Notebook: nanobody mutants against cold shock-like protein CspA

A phenylalanine on a strand of the target stood out at this site: four binder side chains packed against it. The target was cold shock-like protein CspA from Pseudomonadota, and the binder was a nanobody. Everything said here about structure or binding was computed, and none of it was measured. Numbering runs straight along each chain, without an antibody scheme.

Target sequence: MQTETGIVKWFNNEKGYGFIKPDNGGKDLFAHHSDIIGTGFKSLEENQRVTFVVAEGQKGPQAKSIQAA

Starting binder sequence: QVQLQESGGGLVQAGGSLRLSCAASERSEDILAMGWFRQGPGKEREFAAAITTYSDTTYYADSVKGRFTISRDNDKNTVYLQMNSLKPDDTAVYYCAAGTVERFGLITDAKNYSYWGQGTQVTVSS

Folding the sequences together gives this model.
Amino acid sequence: MQTETGIVKWFNNEKGYGFIKPDNGGKDLFAHHSDIIGTGFKSLEENQRVTFVVAEGQKGPQAKSIQAA
Amino acid sequence: QVQLQESGGGLVQAGGSLRLSCAASERSEDILAMGWFRQGPGKEREFAAAITTYSDTTYYADSVKGRFTISRDNDKNTVYLQMNSLKPDDTAVYYCAAGTVERFGLITDAKNYSYWGQGTQVTVSS
């Protein structure tokens, strides 16, 4: 599993999802609050730097194991 | 409530082309994918093509790869299916579908799509 870096394009804290733009120029990734590593309030902010693992295949491009960078 | 409206179906000779359109009644950030399923005579509904709304990543059933192209118009909230080199086996009712965050899963599985159009008939004659 390769960890990648990127920035949060936007994240809707009320609905618990948003999108991440990878630094390497890859496709935008769907980000769900359940995939944010940590305790307490799991949210992301626009332009926040994060690390993640890319999951792709028949589910569309997604970020998993999301952490603040 | 999102409503989907298909257009572009019809009768075409084998080897011909058609372009289907599907317009969503409103923009919704909760829609993560739009796509096309089809049901031919005496067959189960099957996946044809889909595109993600956030990355424009495309997916195709093996039976249509290289012949069908799915695309979106970002400004019009519309998805298109360009169908080339049509065969009689492509005869089907084509349904537009939209998948949301709550049901986001395998893009080829109809159960993961919450909104459906009425369908448009495509008939390919020999």

That phenylalanine was the target's Phe30. The binder's Leu32 (CDR1), Tyr54 (CDR2), and Val101 and Phe104 (both CDR3) all lay against it. Around this greasy centre, the binder's Glu29 and Asp30 formed salt bridges with the target's Lys15. On the other side, Tyr59, Leu106 and Ile107 of the binder met a target loop running from Gly57 to Gly60. The starting design was the first current lead, and each mutant was compared with the lead of its moment.

Mutant 1. Given the swaps Y59L (CDR2) and I107S (CDR3), the model expected binding that was greatly diminished, so the current lead stood. Tyr59 had packed on the target's Gly57 and Gly60, and its side chain had hydrogen-bonded to their backbone. Ile107 had packed on Gln58 and shared a backbone-to-backbone hydrogen bond with it. Neither new residue could be placed reliably. Leucine has no polar group to replace tyrosine's hydrogen bonds, which may account for part of the loss, but the two swaps were not separated.

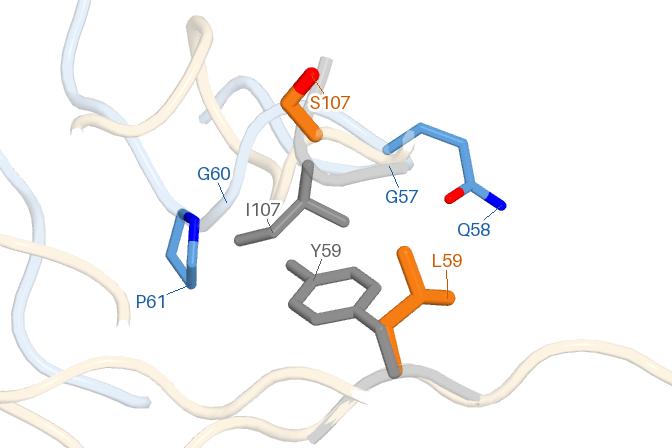
Swaps Y59L and I107S laid onto the earlier pose, old side chains gray and new ones orange, with the target's Gly57, Gln58, Gly60 and Pro61 in blue. Each close-up shows one of several predicted models, with close polar atoms joined by dashes; the text counts only contacts that most of the models share.

Mutant 2. CDR3 swap F104T in the binder: predicted to weaken binding to the target greatly. It was not carried forward. Phe104 had packed on the target's Phe30, Lys59 and Gln62. No dependable position emerged for Thr104. Threonine is small and has no ring, so it probably could not cover the same surface.

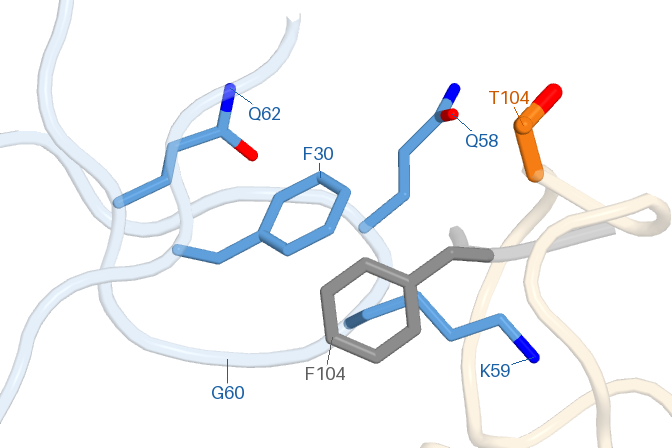
Swap F104T, with the target's Phe30, Gln58, Lys59, Gly60 and Gln62.

Mutant 3. Probably, the CDR3 swaps L106F and I107L left the binder holding the target more tightly, a plain predicted gain, and the pair became the current lead. Phe106 packed on the target's Gln58 and Lys59, as Leu106 had. Leu107 kept the backbone hydrogen bond to Gln58 but lost the packing there. Elsewhere, the binder's Tyr59 gained a hydrogen bond to Glu56, while Phe104 no longer packed on Lys59. The larger aromatic ring at 106 may have helped, though this mutant alone could not divide the credit.

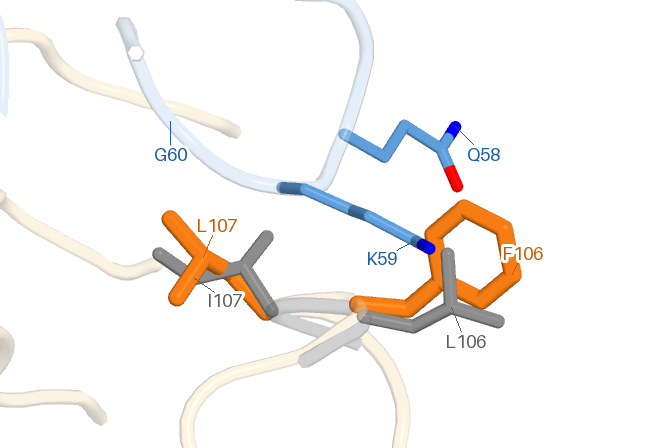
Swaps L106F and I107L, with the target's Gln58, Lys59 and Gly60.

Mutant 4. Given L32M (CDR1) and S55H (CDR2), the model expected binding that was much diminished, and the current lead was kept. Leu32 had packed on the target's Phe19 and Phe30, whereas Ser55 had only grazed Lys27, Asp28 and Pro61. The prediction was unsure where both replacements sat. Histidine is much bulkier than serine and may have crowded the edge of the site, but the fault could equally lie with Met32.

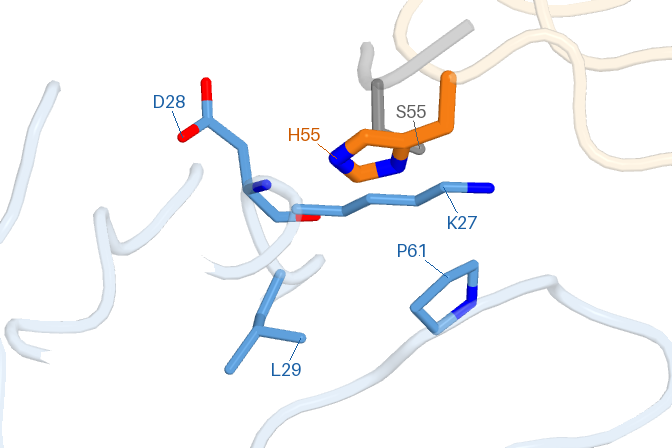
Swap S55H, with the target's Lys27, Asp28, Leu29 and Pro61.

Mutant 5. CDR3 swap V101R in the binder: predicted to weaken binding to the target greatly. The current lead was unchanged. Val101 had packed on the target's Tyr17 and Phe30. The model gave no trustworthy placement for Arg101. A long, charged side chain probably suited this greasy, aromatic surface poorly.

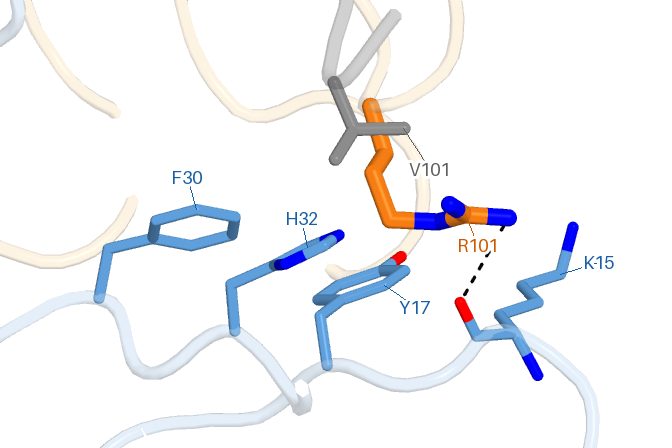
Swap V101R, with the target's Lys15, Tyr17, Phe30 and His32.

Mutant 6. Probably, Y54R (CDR2) with G105A (CDR3) left the binder holding the target far less tightly, by prediction, and neither swap was kept. Tyr54 had packed on the target's Phe19, Asp28, Leu29, Phe30 and Pro61, and its side chain had hydrogen-bonded to the backbone of Pro61. Gly105 had merely brushed Gln58 and Lys59. The new contacts could not be read with confidence. Arginine lacks tyrosine's aromatic ring, a likely handicap, although Ala105 was not tested apart from it.

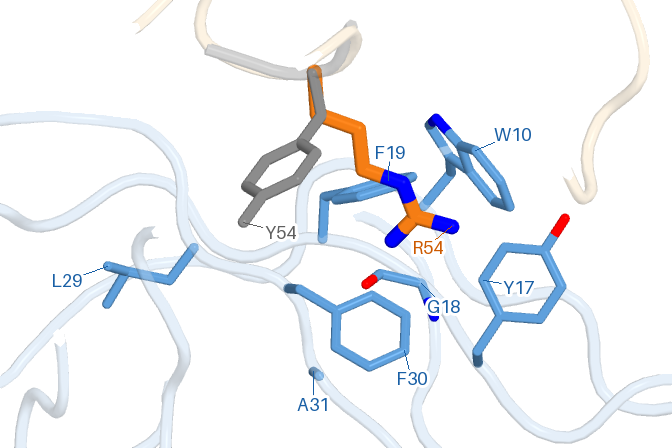
Swap Y54R laid onto the earlier pose, with the target's Trp10, Tyr17, Gly18, Phe19, Leu29, Phe30 and Ala31.

Mutant 7. Given the CDR3 swaps F104M and G105E, the model expected binding that was greatly diminished, and the current lead remained. In this lead, Phe104 packed on the target's Phe30 alone, and Gly105 lay at the margin of Gln58 and Lys59. Met104 and Glu105 both lacked a settled pose. Methionine is greasy but not aromatic, so it may have been a poor partner for Phe30. The share due to Glu105 is unknown.

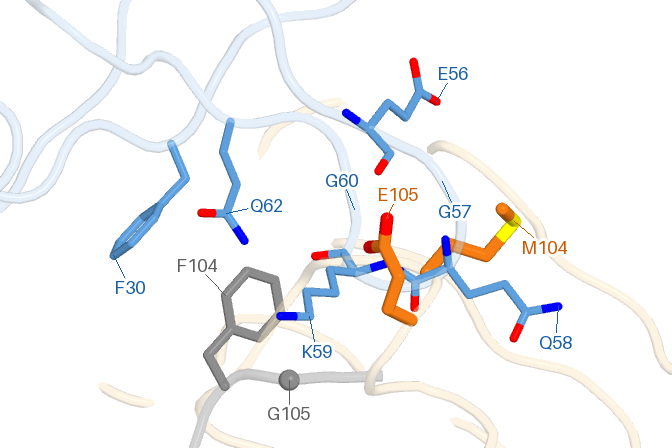
Swaps F104M and G105E laid onto the earlier pose, with the target's Phe30, Glu56, Gly57, Gln58, Lys59, Gly60 and Gln62.

Mutant 8. CDR3 swap F106L in the binder: predicted to weaken binding to the target greatly. Phe106 therefore stayed in the current lead. It had packed on the target's Gln58 and Lys59, while the returning leucine had no reliable position. With Leu107 held constant, this mutant tested residue 106 by itself. The result suggests that the broad aromatic ring mattered in this lead.

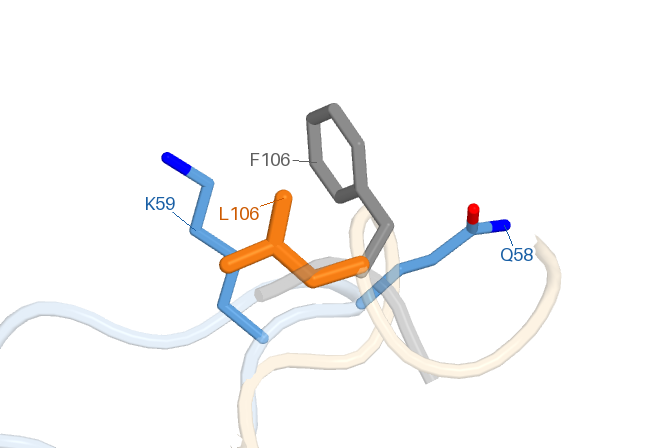
Swap F106L laid onto the earlier pose, with the target's Gln58 and Lys59.

Mutant 9. Probably, Y54H (CDR2) with F104Y (CDR3) left the binder holding the target far less tightly, by prediction, and the current lead stood. Tyr54 had spread over the target's Phe19, Asp28, Leu29, Phe30 and Pro61, with a side-chain hydrogen bond to the backbone of Pro61. Phe104 had packed on Phe30. Neither replacement was placed with any certainty. Histidine's smaller ring probably covered less surface than tyrosine's, but Tyr104 may also have contributed.

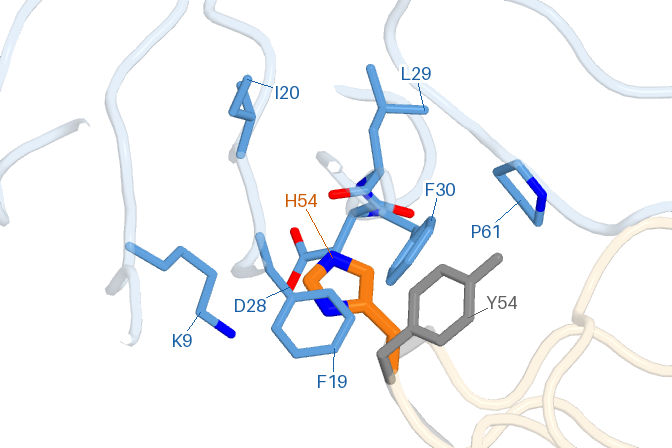
Swap Y54H laid onto the earlier pose, with the target's Lys9, Phe19, Ile20, Asp28, Leu29, Phe30 and Pro61.

Mutant 10. Given E29Y (CDR1) and Y54S (CDR2), the model expected binding that was much diminished, and neither swap was carried forward. Glu29 had formed a salt bridge with the target's Lys15, and its backbone had hydrogen-bonded to Tyr17. Tyr54 had held its broad patch around Phe30. The contacts of Tyr29 and Ser54 remained unresolved. The pair removed both a negative charge and a large aromatic ring, either of which could plausibly explain the loss.

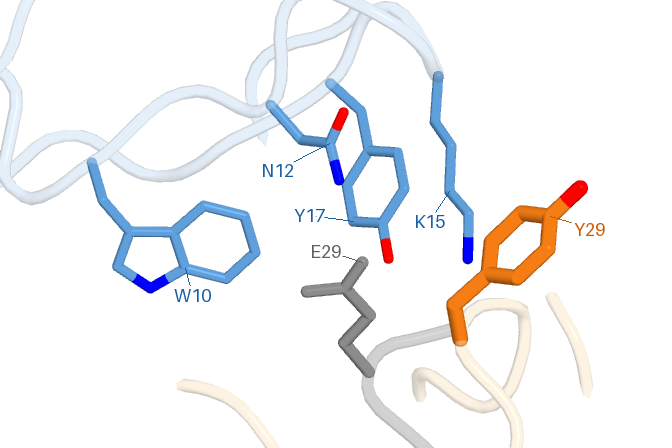
Swap E29Y laid onto the earlier pose, with the target's Trp10, Asn12, Lys15 and Tyr17.

Mutant 11. CDR2 swap Y59P in the binder: predicted to weaken binding to the target greatly. The current lead kept Tyr59. Its side chain had hydrogen-bonded to the target's Glu56 and to the backbone of Gly57, and it had packed on Gln58 and Gly60. Pro59 had no credible pose. Proline's side chain cannot form such hydrogen bonds, which probably hurt.

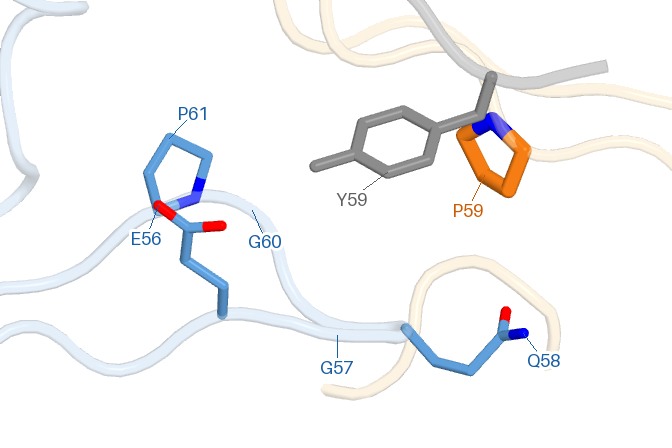
Swap Y59P, with the target's Glu56, Gly57, Gln58, Gly60 and Pro61.

Mutant 12. Probably, Y59N (CDR2) left the binder holding the target far less tightly, by prediction, and the current lead did not change. The same Tyr59 contacts were at stake: Glu56, Gly57, Gln58 and Gly60 of the target. Asn59 could not be located with confidence. Asparagine is polar but much smaller and not aromatic, so polarity alone was probably not enough here.

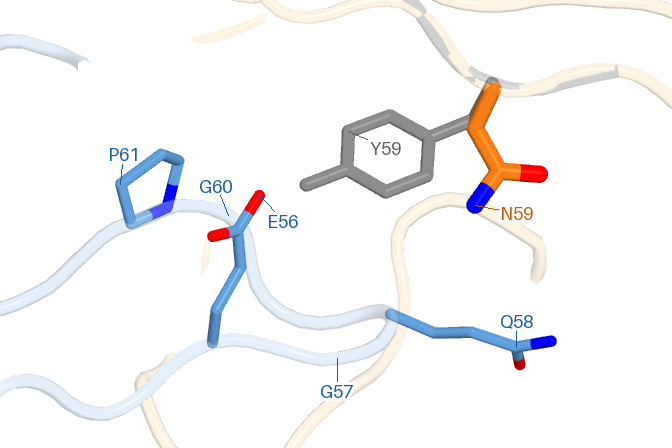
Swap Y59N laid onto the earlier pose, with the target's Glu56, Gly57, Gln58, Gly60 and Pro61.

Mutant 13. Given S55P (CDR2) and F106I (CDR3), the model expected binding that was greatly diminished, so the current lead was retained. Ser55 had little contact to lose, only a light touch on the target's Lys27, Asp28 and Pro61. Phe106 had packed on Gln58 and Lys59. Where the new side chains went was unclear. Isoleucine, like the leucine tried earlier, lacks an aromatic ring, a plausible cause, though Pro55 may have added to the harm.

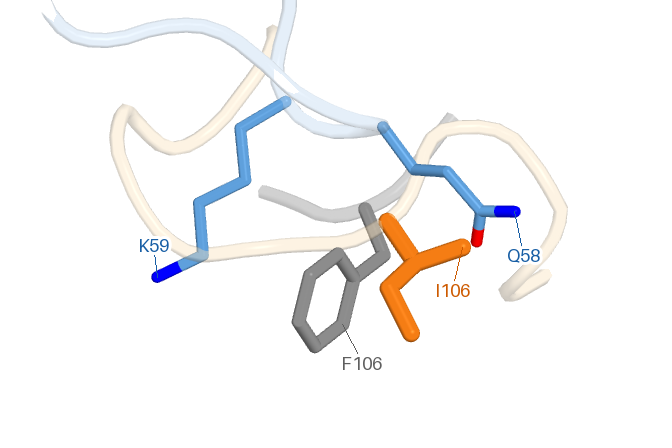
Swap F106I laid onto the earlier pose, with the target's Gln58 and Lys59.

Mutant 14. CDR2 swap Y54F in the binder: predicted to weaken binding to the target greatly. Tyr54 stayed in the current lead. This swap kept the aromatic ring and removed only the hydroxyl, the group that let the side chain hydrogen-bond to the backbone of the target's Pro61. No firm pose was found for Phe54. Losing that hydrogen bond is the likeliest reason.

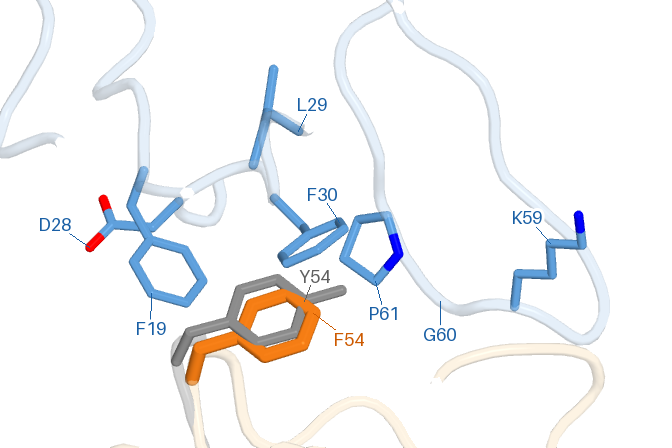
Swap Y54F, with the target's Phe19, Asp28, Leu29, Phe30, Lys59, Gly60 and Pro61.

Mutant 15. Probably, D30N (CDR1) with T108I (CDR3) left the binder holding the target far less tightly, by prediction, and the current lead was kept. Asp30 had formed a salt bridge with the target's Lys15 and hydrogen bonds to Tyr17. Thr108 had hydrogen-bonded to Gln58. Both new residues were left without a convincing placement. Asparagine has no charge to offer Lys15, and isoleucine has no polar side-chain group, so either swap could have been costly.

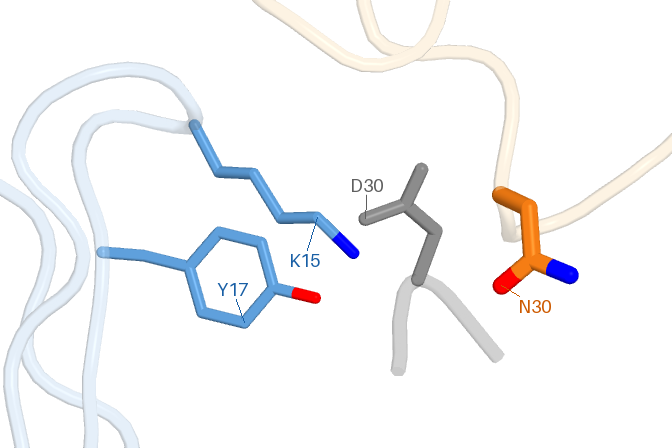
Swap D30N, with the target's Lys15 and Tyr17.

Mutant 16. Given G99L (CDR3), the model expected binding that was greatly improved, and the mutant became the current lead. Residue 99 had no steady contact with the target before or after. The changes lay elsewhere: the binder's Phe104 now packed on Lys59 and Gln62 as well as Phe30, and Leu107 packed on Lys59, while Tyr59 lost its hydrogen bond to Glu56. Leucine may have acted indirectly by helping to shape the loop, but the contacts do not prove it.

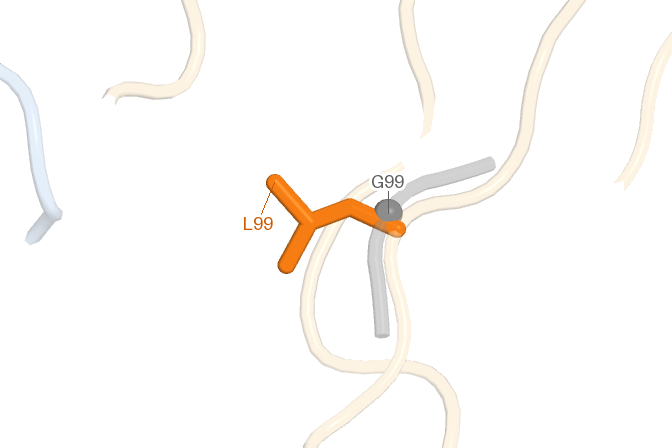
Swap G99L, with no target residue close enough to be drawn.

Mutant 17. CDR2 swap Y59N in the binder: predicted to weaken binding to the target, plainly but less severely than on the previous lead. The current lead stood. Tyr59 had hydrogen-bonded through its side chain to the backbone of the target's Gly57 and packed on Gly60. Asn59 did little more than skim Gln58. The shorter side chain probably reached too little of the loop.

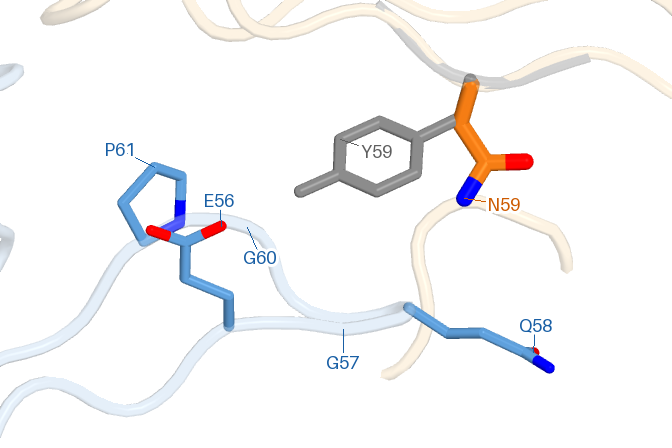
Swap Y59N, with the target's Glu56, Gly57, Gln58, Gly60 and Pro61.

The best design overall was therefore the mutant carrying G99L, L106F and I107L, predicted to bind far better than the starting design.

Final binder sequence: QVQLQESGGGLVQAGGSLRLSCAASERSEDILAMGWFRQGPGKEREFAAAITTYSDTTYYADSVKGRFTISRDNDKNTVYLQMNSLKPDDTAVYYCAALTVERFGFLTDAKNYSYWGQGTQVTVSS

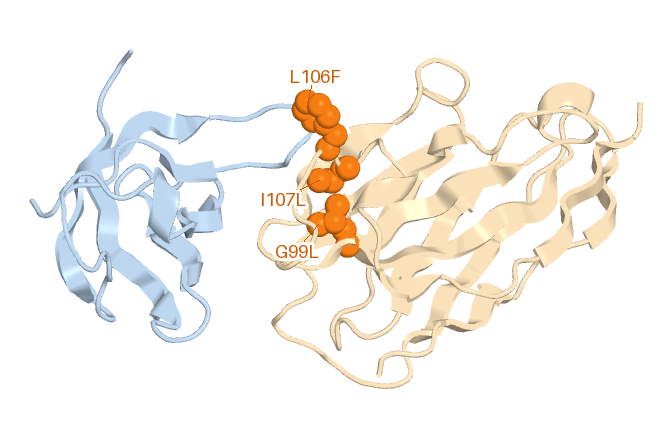
The whole final complex, target pale blue and binder pale orange, with the side chains that differ from the start as orange spheres.

What this target wants from a binder, as far as the predictions go, is an aromatic, greasy centre with polar anchors around it. At 54 they favor tyrosine, whose ring covers the patch around the target's Phe30 and whose hydroxyl reaches Pro61; phenylalanine alone was not enough. At 101 they favor a compact greasy residue such as valine over arginine. At 104 they favor phenylalanine over threonine, while methionine and tyrosine failed only alongside other swaps.

Against the loop from Gly57 to Gly60, the predictions favor tyrosine at 59, since asparagine and proline each did worse alone. They also favor phenylalanine at 106, where leucine did worse alone. Leu107 came in with Phe106, so its own value is unproven. Leucine at 99 was strongly favored without touching the target, a reminder that residues behind the interface can matter.

Keeping the acids at 29 and 30 near the target's Lys15, leucine at 32 and threonine at 108 looks prudent, but those positions were changed only in pairs. The same doubt covers Ser55 and Gly105. The predictions advise most clearly against putting charge at 101, trimming the rings at 59, 104 or 106, or removing the hydroxyl at 54.